# Exploring a minibinder's interface with a Bacteroidales lipocalin family protein

The target is a lipocalin family protein from Bacteroidales.

Target sequence: MKKRNYLIGFILVLLVSCICKEPTEPVVVEDDQIVGTWYIHDYTISNVSVFAIQQCDVGSWIELKADNTMQALIKCNTPPESEGTWSREGDVINIDADKLFNVNKALLSRIDNQGTVLLLTDEELQFEFAAYTTLNIKLMVKVFLSRTPLETVE

Starting binder sequence: DFKERLGIIGVKLLRIMNKAGMSNDASDDAMAKVVKEMKKAVKKVTDDSLSDDEKRAHVAKFAKTGKKIVKKAIKEYKEALAAQ

Predicted structure:
Amino acid sequence: MKKRNYLIGFILVLLVSCICKEPTEPVVVEDDQIVGTWYIHDYTISNVSVFAIQQCDVGSWIELKADNTMQALIKCNTPPESEGTWSREGDVINIDADKLFNVNKALLSRIDNQGTVLLLTDEELQFEFAAYTTLNIKLMVKVFLSRTPLETVE
Amino acid sequence: DFKERLGIIGVKLLRIMNKAGMSNDASDDAMAKVVKEMKKAVKKVTDDSLSDDEKRAHVAKFAKTGKKIVKKAIKEYKEALAAQ
Repeated sequence: MKKRNYLIGFILVLLVSCICKEPTEPVVVEDDQIVGTWYIHDYTISNVSVFAIQQCDVGSWIELKADNTMQALIKCNTPPESEGTWSREGDVINIDADKLFNVNKALLSRIDNQGTVLLLTDEELQFEFAAYTTLNIKLMVKVFLSRTPLETVE
Repeated sequence: DFKERLGIIGVKLLRIMNKAGMSNDASDDAMAKVVKEMKKAVKKVTDDSLSDDEKRAHVAKFAKTGKKIVKKAIKEYKEALAAQ
């Protein structure tokens, strides 16, 4: 039983059922380096270096799961919890999650689901996406994440 | 792009309130006032009859007015916390 024939047969059946994209995709664990928990360290906006470490966001995180679901805790949000789905094809990432990034309703109307992975290593993740103000002003947001939580000062 | 500069200023103003301890819910009323002023500035910076210098002046006016709105909101927020 070292050949894992059950896994091969299981994968073939799952691939057929996934064509419709109606249910949550069955889990086949891939060695996607992006899977797991990422802690938010910083943001930049539209090539303007805006380092605003909001104290309430210290320790905020996003978890990208192997089954293409996701969870997040964005401490500056109300409520801070977020859930959704994600997918990635090369450098193109899609994240469909309500309230993932703190959306002040007076200022921001929407955030694009599709973004670009700019950096992915064992420790660091950077991606970029468009956000739109309530006046339809496009702002490009980069998010800087790490496997290591931002250190709290004791 | 003058419109993009207005949007960036709006985000910076929100972050100033968040850094002062205001949640996004607590900052909603102040941000609505900021966006109302931003709309006025957008109308000016998209007016083809204005020079770039005039458009820059309207961006600066928005930034100044927006800072006043935020300072007032932070003061009121801190006073409300102190009254608890």

All structures and changes in binding described here are computed predictions, unconfirmed by measurement.

## Where binder helices 1 and 2 meet the target

What happens when the binder takes L14I in helix 1 and M31E in helix 2?

The modelled interaction gets much weaker, so the starting design remains the baseline, the best design so far. L14 and M31 both rest against target N104 and L107, whereas I14 keeps only L107 and E31 shifts to target A106. Placing a charge in this partly hydrophobic patch may be costly, though the trial does not separate the mutations.

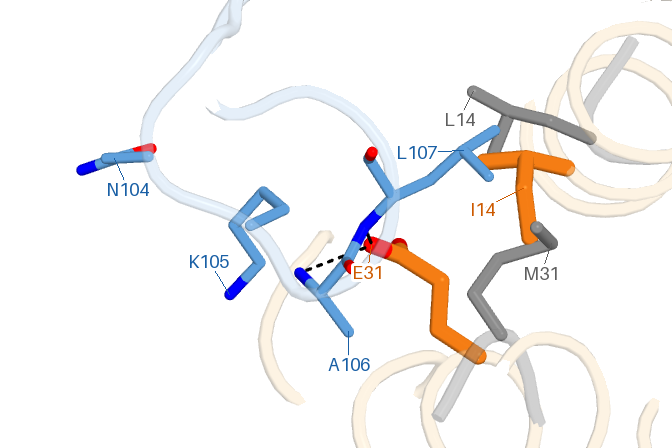
Binder L14I and M31E near target N104, A106 and L107, with old side chains in gray, new ones in orange and target residues in blue. Each close-up shows one of several predicted models, with close polar atoms joined by dashes; the text counts only contacts that most of the models share.

How does the binder fare with I8V in helix 1 and A32W in helix 2?

The pair is predicted to be tolerated, with no clear gain, and is not kept. The shorter V8 only grazes target S46, while the bulky W32 settles against target A106. Binder N24 also loses its hydrogen bond to target N102, so gains and losses may cancel.

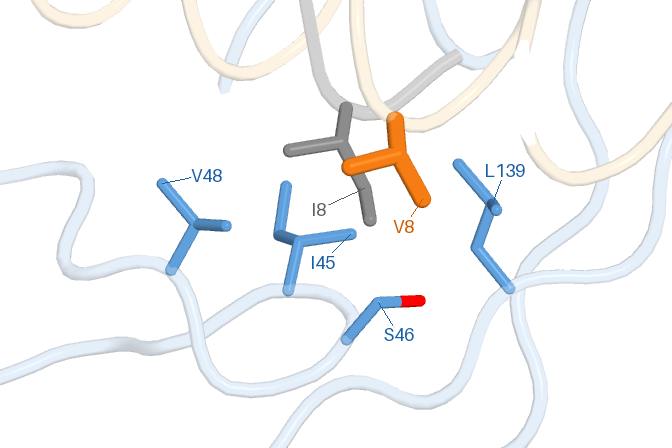
Binder I8V beside target I45, S46, V48 and L139.

What do S27K and D28E, neighbors in helix 2, do together?

They are predicted to be advantageous and enter the baseline. Both positions give up hydrogen bonds to target N104, but E28 now lies against target K105, and binder K19 and M31 gain contact with target A52 and A106, respectively. The longer side chains may allow a fit that outweighs the lost bonds.

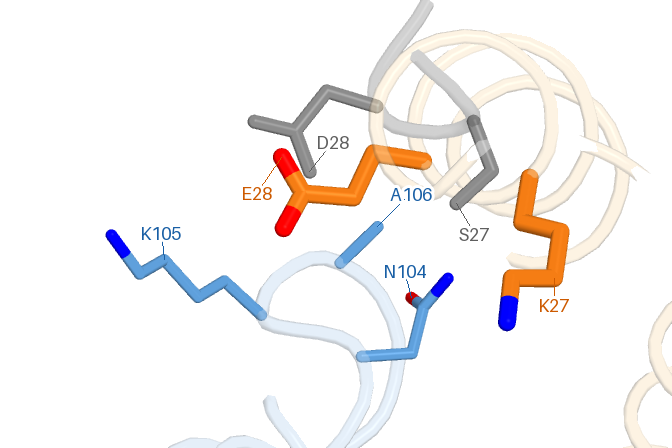
Binder S27K and D28E beside target N104, K105 and A106.

What follows from K27Q and M38W, also in helix 2?

This trial is predicted to be severely damaging, and the baseline stands. Beforehand, K27 brushes target N104 and M38 packs against target L135. The variant cannot be placed reliably on the target, so crowding by the rigid tryptophan ring is only a guess.

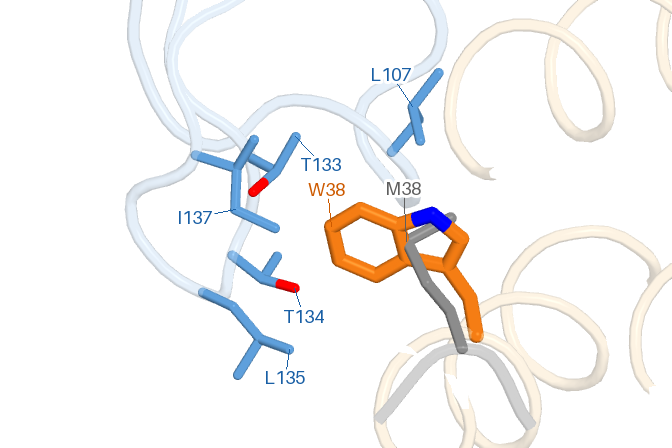
Binder M38W with target L107, L135 and I137.

What is the effect of E4H and G7A, early in helix 1?

The modelled interaction gets stronger, and both mutations are carried forward. Position 4 stays in light contact, but alanine's methyl group nestles against target I137 and L139, which glycine hardly reaches. Binder N24 and E28 also gain hydrogen bonds to the backbone of target C76 and K105, respectively. Alanine plausibly fills a hydrophobic gap and steadies the helix, although H4 may contribute.

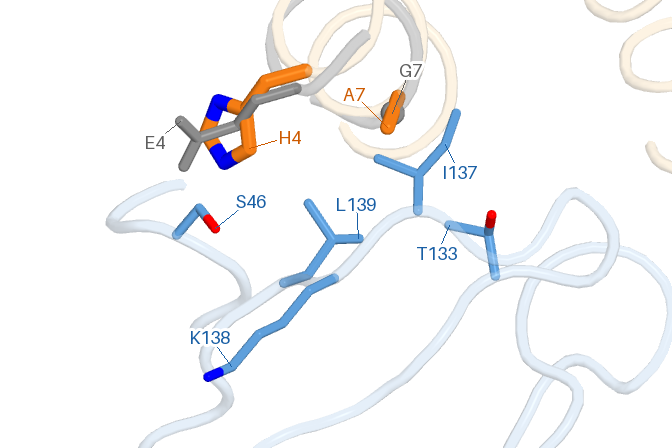
Binder E4H and G7A near target S46, I137, K138 and L139.

What if A7Y in helix 1 is combined with E28Q in helix 2?

Heavy damage to binding is predicted, so A7 and E28 stay. No dependable bound arrangement emerges to show what becomes of their contacts. Tyrosine may be too large for alanine's space beside target I137 and L139, and Q28 removes a negative charge near target K105.

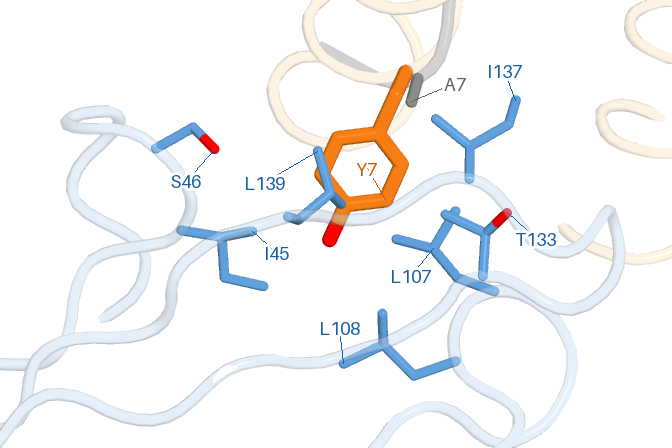
Binder A7Y, laid onto the earlier design's pose, near target I45, I137 and L139.

## The target loops around V50 and N104

How does helix 1 respond to R15M and N18D?

The modelled interaction weakens, and neither mutation is kept. R15 and N18 donate hydrogen bonds to the backbone of target S49 and V50, respectively. M15 instead packs against target V48, V50 and I53, while D18 bonds to the backbone of target Q54. Neither new side chain is a donor, which may suit this loop less well.

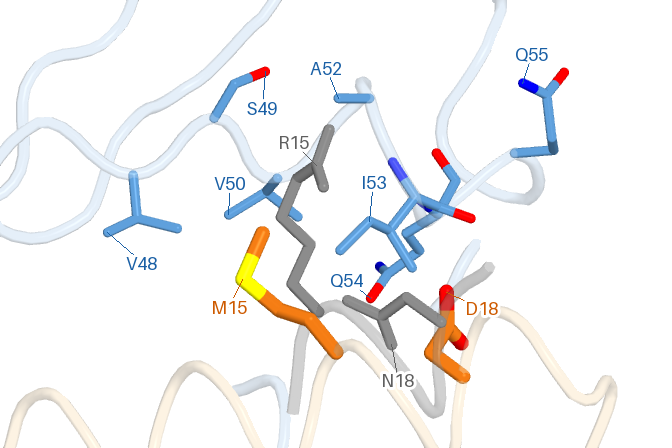
Binder R15M and N18D along target V48, S49, V50, I53 and Q54.

What about H4N and L14H in the same helix?

These are predicted to be damaging, leaving the baseline unchanged. N4 gains a hydrogen bond to the backbone of target K138, and H14 adds one to target N104, where leucine only packs. However, binder E28 loses its bond to target K105. Polar groups must shed water to pair up, and the new bonds may not repay that cost.

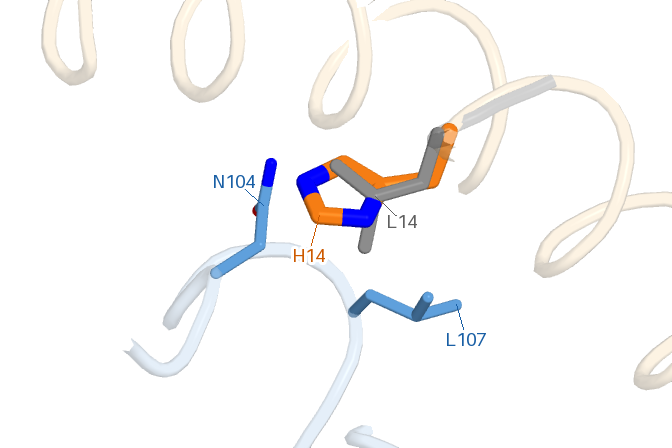
Binder L14H beside target N104 and L107.

Do K12I in helix 1 and M31I in helix 2 make a difference?

They make the modelled interaction weaker and are dropped. Position 12 still rests on target V48, and position 31 on target N104, A106 and L107, so the contacts do not explain the result.

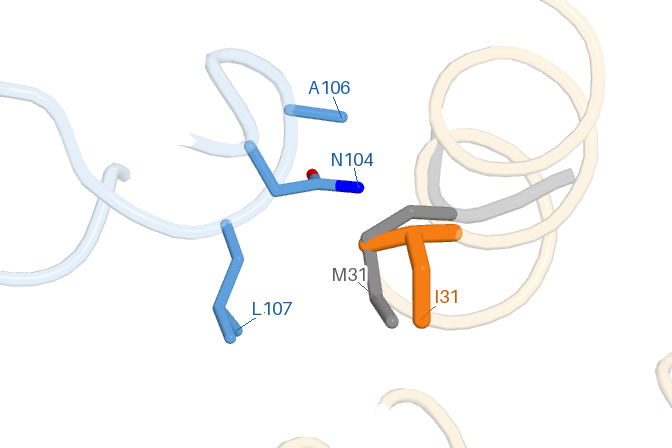
Binder M31I against target N104, A106 and L107.

What comes of V11I in helix 1 with N24D in helix 2?

Predicted binding is weaker, so the baseline holds. I11 keeps valine's contacts with target I45 and V48 and also reaches target L107 and L139. Position 24 switches its hydrogen bond from the backbone of target C76 to target N102, and binder E28 loses its bond to target K105. The added packing may not make up for those backbone bonds.

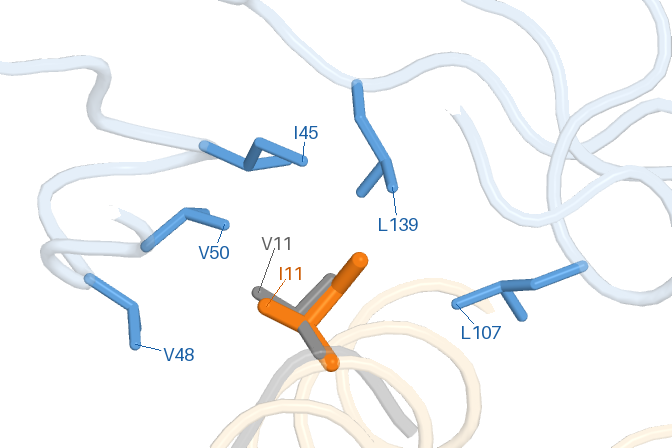
Binder V11I among target I45, V48, L107 and L139.

How do R15T and N18F fare in helix 1?

The combination is predicted to be damaging and is set aside. T15 retains the hydrogen bond to target S49 but not arginine's packing there. F18 leans on target V50 without bonding to its backbone, and binder N24 loses its bond to target C76. An aromatic ring may be a poor exchange for asparagine's amide here.

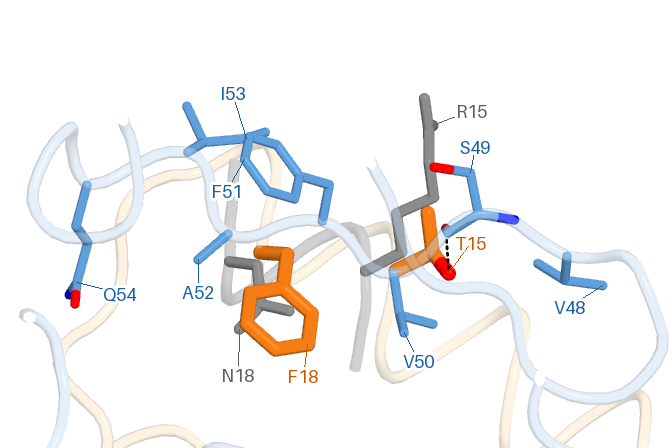
Binder R15T and N18F near target S49, V50, A52 and Q54.

What happens with G10A in helix 1 and K61E in helix 3?

The modelled interaction strengthens, and both join the baseline. A10, like glycine, only skims target L107, and position 61 has no lasting target contact in either form. Elsewhere, binder L14 gains packing with target V50, and binder N18 with target A52. The benefit may be indirect, through a steadier helix or altered overall charge.

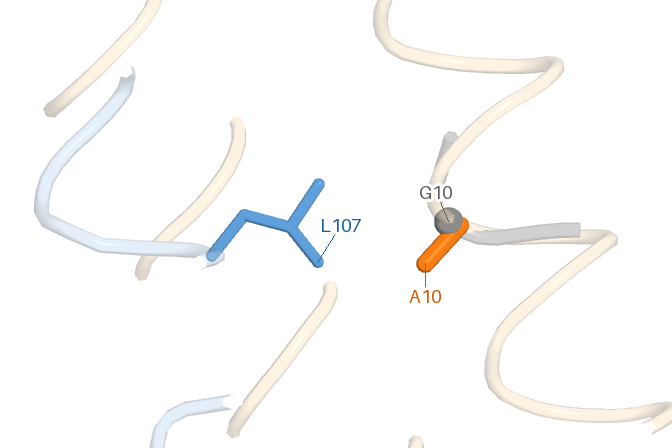
Binder G10A near target L107.

What do the longer side chains of H4R and N18Q bring to helix 1?

They are predicted to be damaging and are not adopted. Position 4 remains loosely engaged. Q18 keeps the backbone bond to target V50 but moves its packing from target A52 to V50. Binder L14 loses contact with that valine, and binder N24 its bond to target C76, suggesting that the extra length may disturb the surrounding fit.

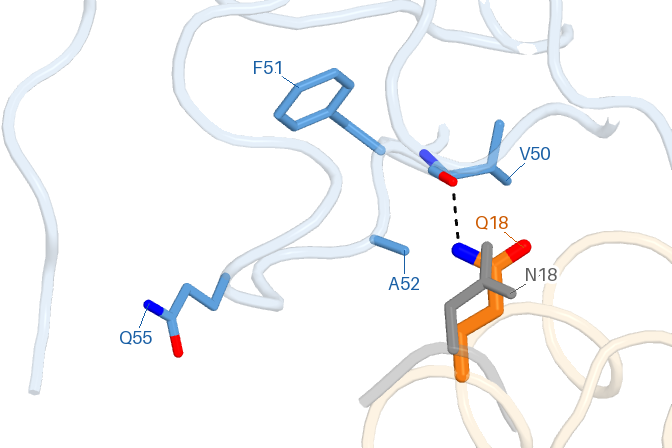
Binder N18Q beside target V50, F51, A52 and Q55.

## The target surface around Q55 and L107

What results from M22H, in the loop between binder helices 1 and 2, with M31V in helix 2?

The modelled interaction becomes far weaker, and the baseline is retained. There, the backbone of M22 bonds to target Q55, while M31 spans target N104, A106 and L107. The variant's placement is too uncertain to read contacts from. Valine may fit that patch poorly, but histidine could also be responsible.

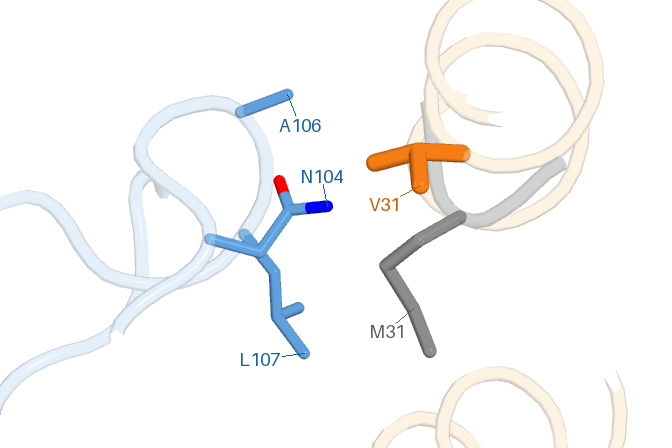
Binder M31V with target N104, A106 and L107.

How does M31I fare when paired with K27V in helix 2?

This pair is predicted to be strongly damaging and is discarded. In this baseline K27 hydrogen-bonds to target Q55, which valine's side chain cannot do. I31 keeps only target A106, and binder V35 slips off target L135. Both M31I trials fall short, hinting that methionine's flexible, unbranched shape matters, though neither isolates it.

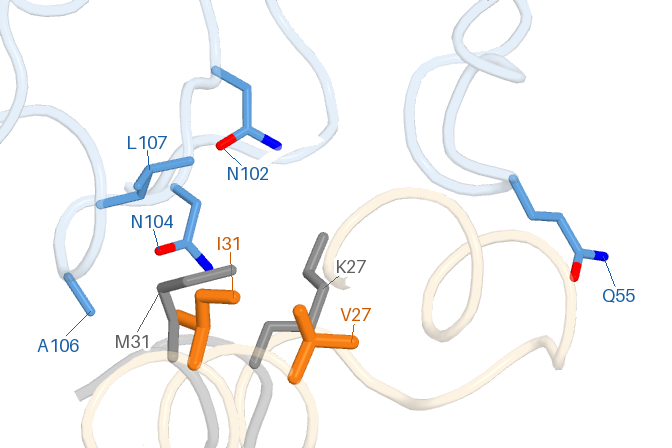
Binder K27V and M31I near target Q55, N104, A106 and L107.

What is the effect of L14M and K19E in helix 1?

Binding is predicted to weaken, so neither is carried forward. M14 adds target L107 to leucine's contacts with target V50 and N104, and E19 meets target I53, whereas lysine only brushes target Q54. Meanwhile, binder R15 and N18 lose their packing against target S49 and A52, respectively, which may outweigh the gains.

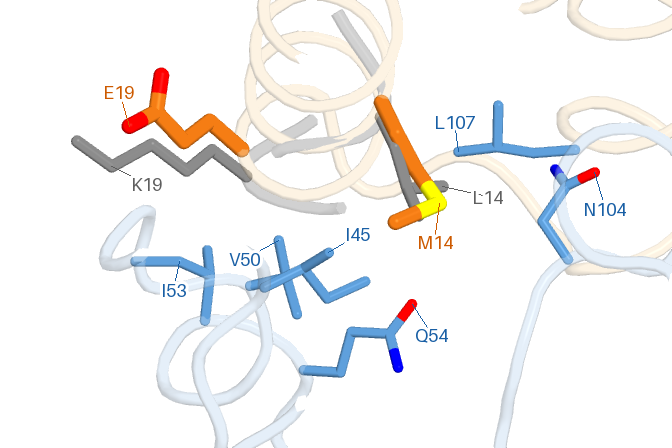
Binder L14M and K19E near target V50, I53, Q54, N104 and L107.

## The whole interface

The best design carries E4H, G7A, G10A, S27K, D28E and K61E, and its modelled interaction is far stronger than the starting design's.

Its sequence is: DFKHRLAIIAVKLLRIMNKAGMSNDAKEDAMAKVVKEMKKAVKKVTDDSLSDDEKRAHVAEFAKTGKKIVKKAIKEYKEALAAQ

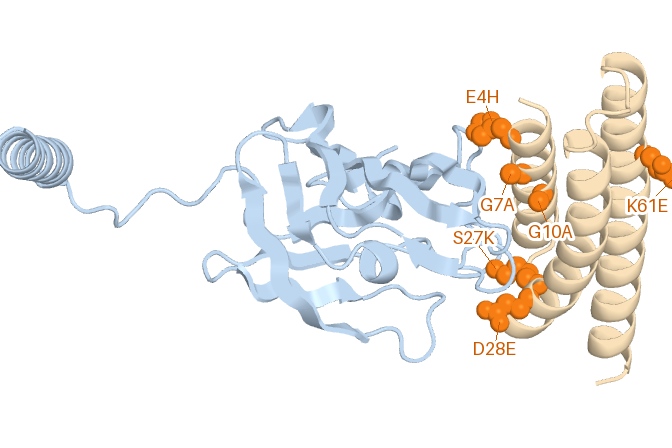
The final complex, with the target in pale blue, the binder in pale orange and side chains that differ from the start as orange spheres.

What does this target want from a binder?

Because the mutations come in pairs, preferences at single positions are inferences. The predictions favor a closely fitted hydrophobic face. In binder helix 1, small A7 meets target I137 and L139, V11 meets target I45 and V48, and L14 meets target V50 and N104. In helix 2, flexible M31 covers target N104, A106 and L107, while V35 and M38 hold target L135. The long side chains of binder K3, K12, R15 and K39 add further packing.

The predictions also favor polar side chains of suitable reach, largely bonded to the target's backbone: binder N18 to target V50, N24 to target C76, and E28 to target K105. Binder K27 and the backbone of M22 engage target Q55. Alanine in place of glycine at binder positions 7 and 10 accompanies predicted gains.

They disfavor variants with large aromatic residues at binder positions 7 or 38, charged or branched residues at 31, or replacements for L14, R15, N18 or K27. Extra contacts alone are a poor guide, since several variants gain them, disturb existing loop contacts and are predicted to bind more weakly.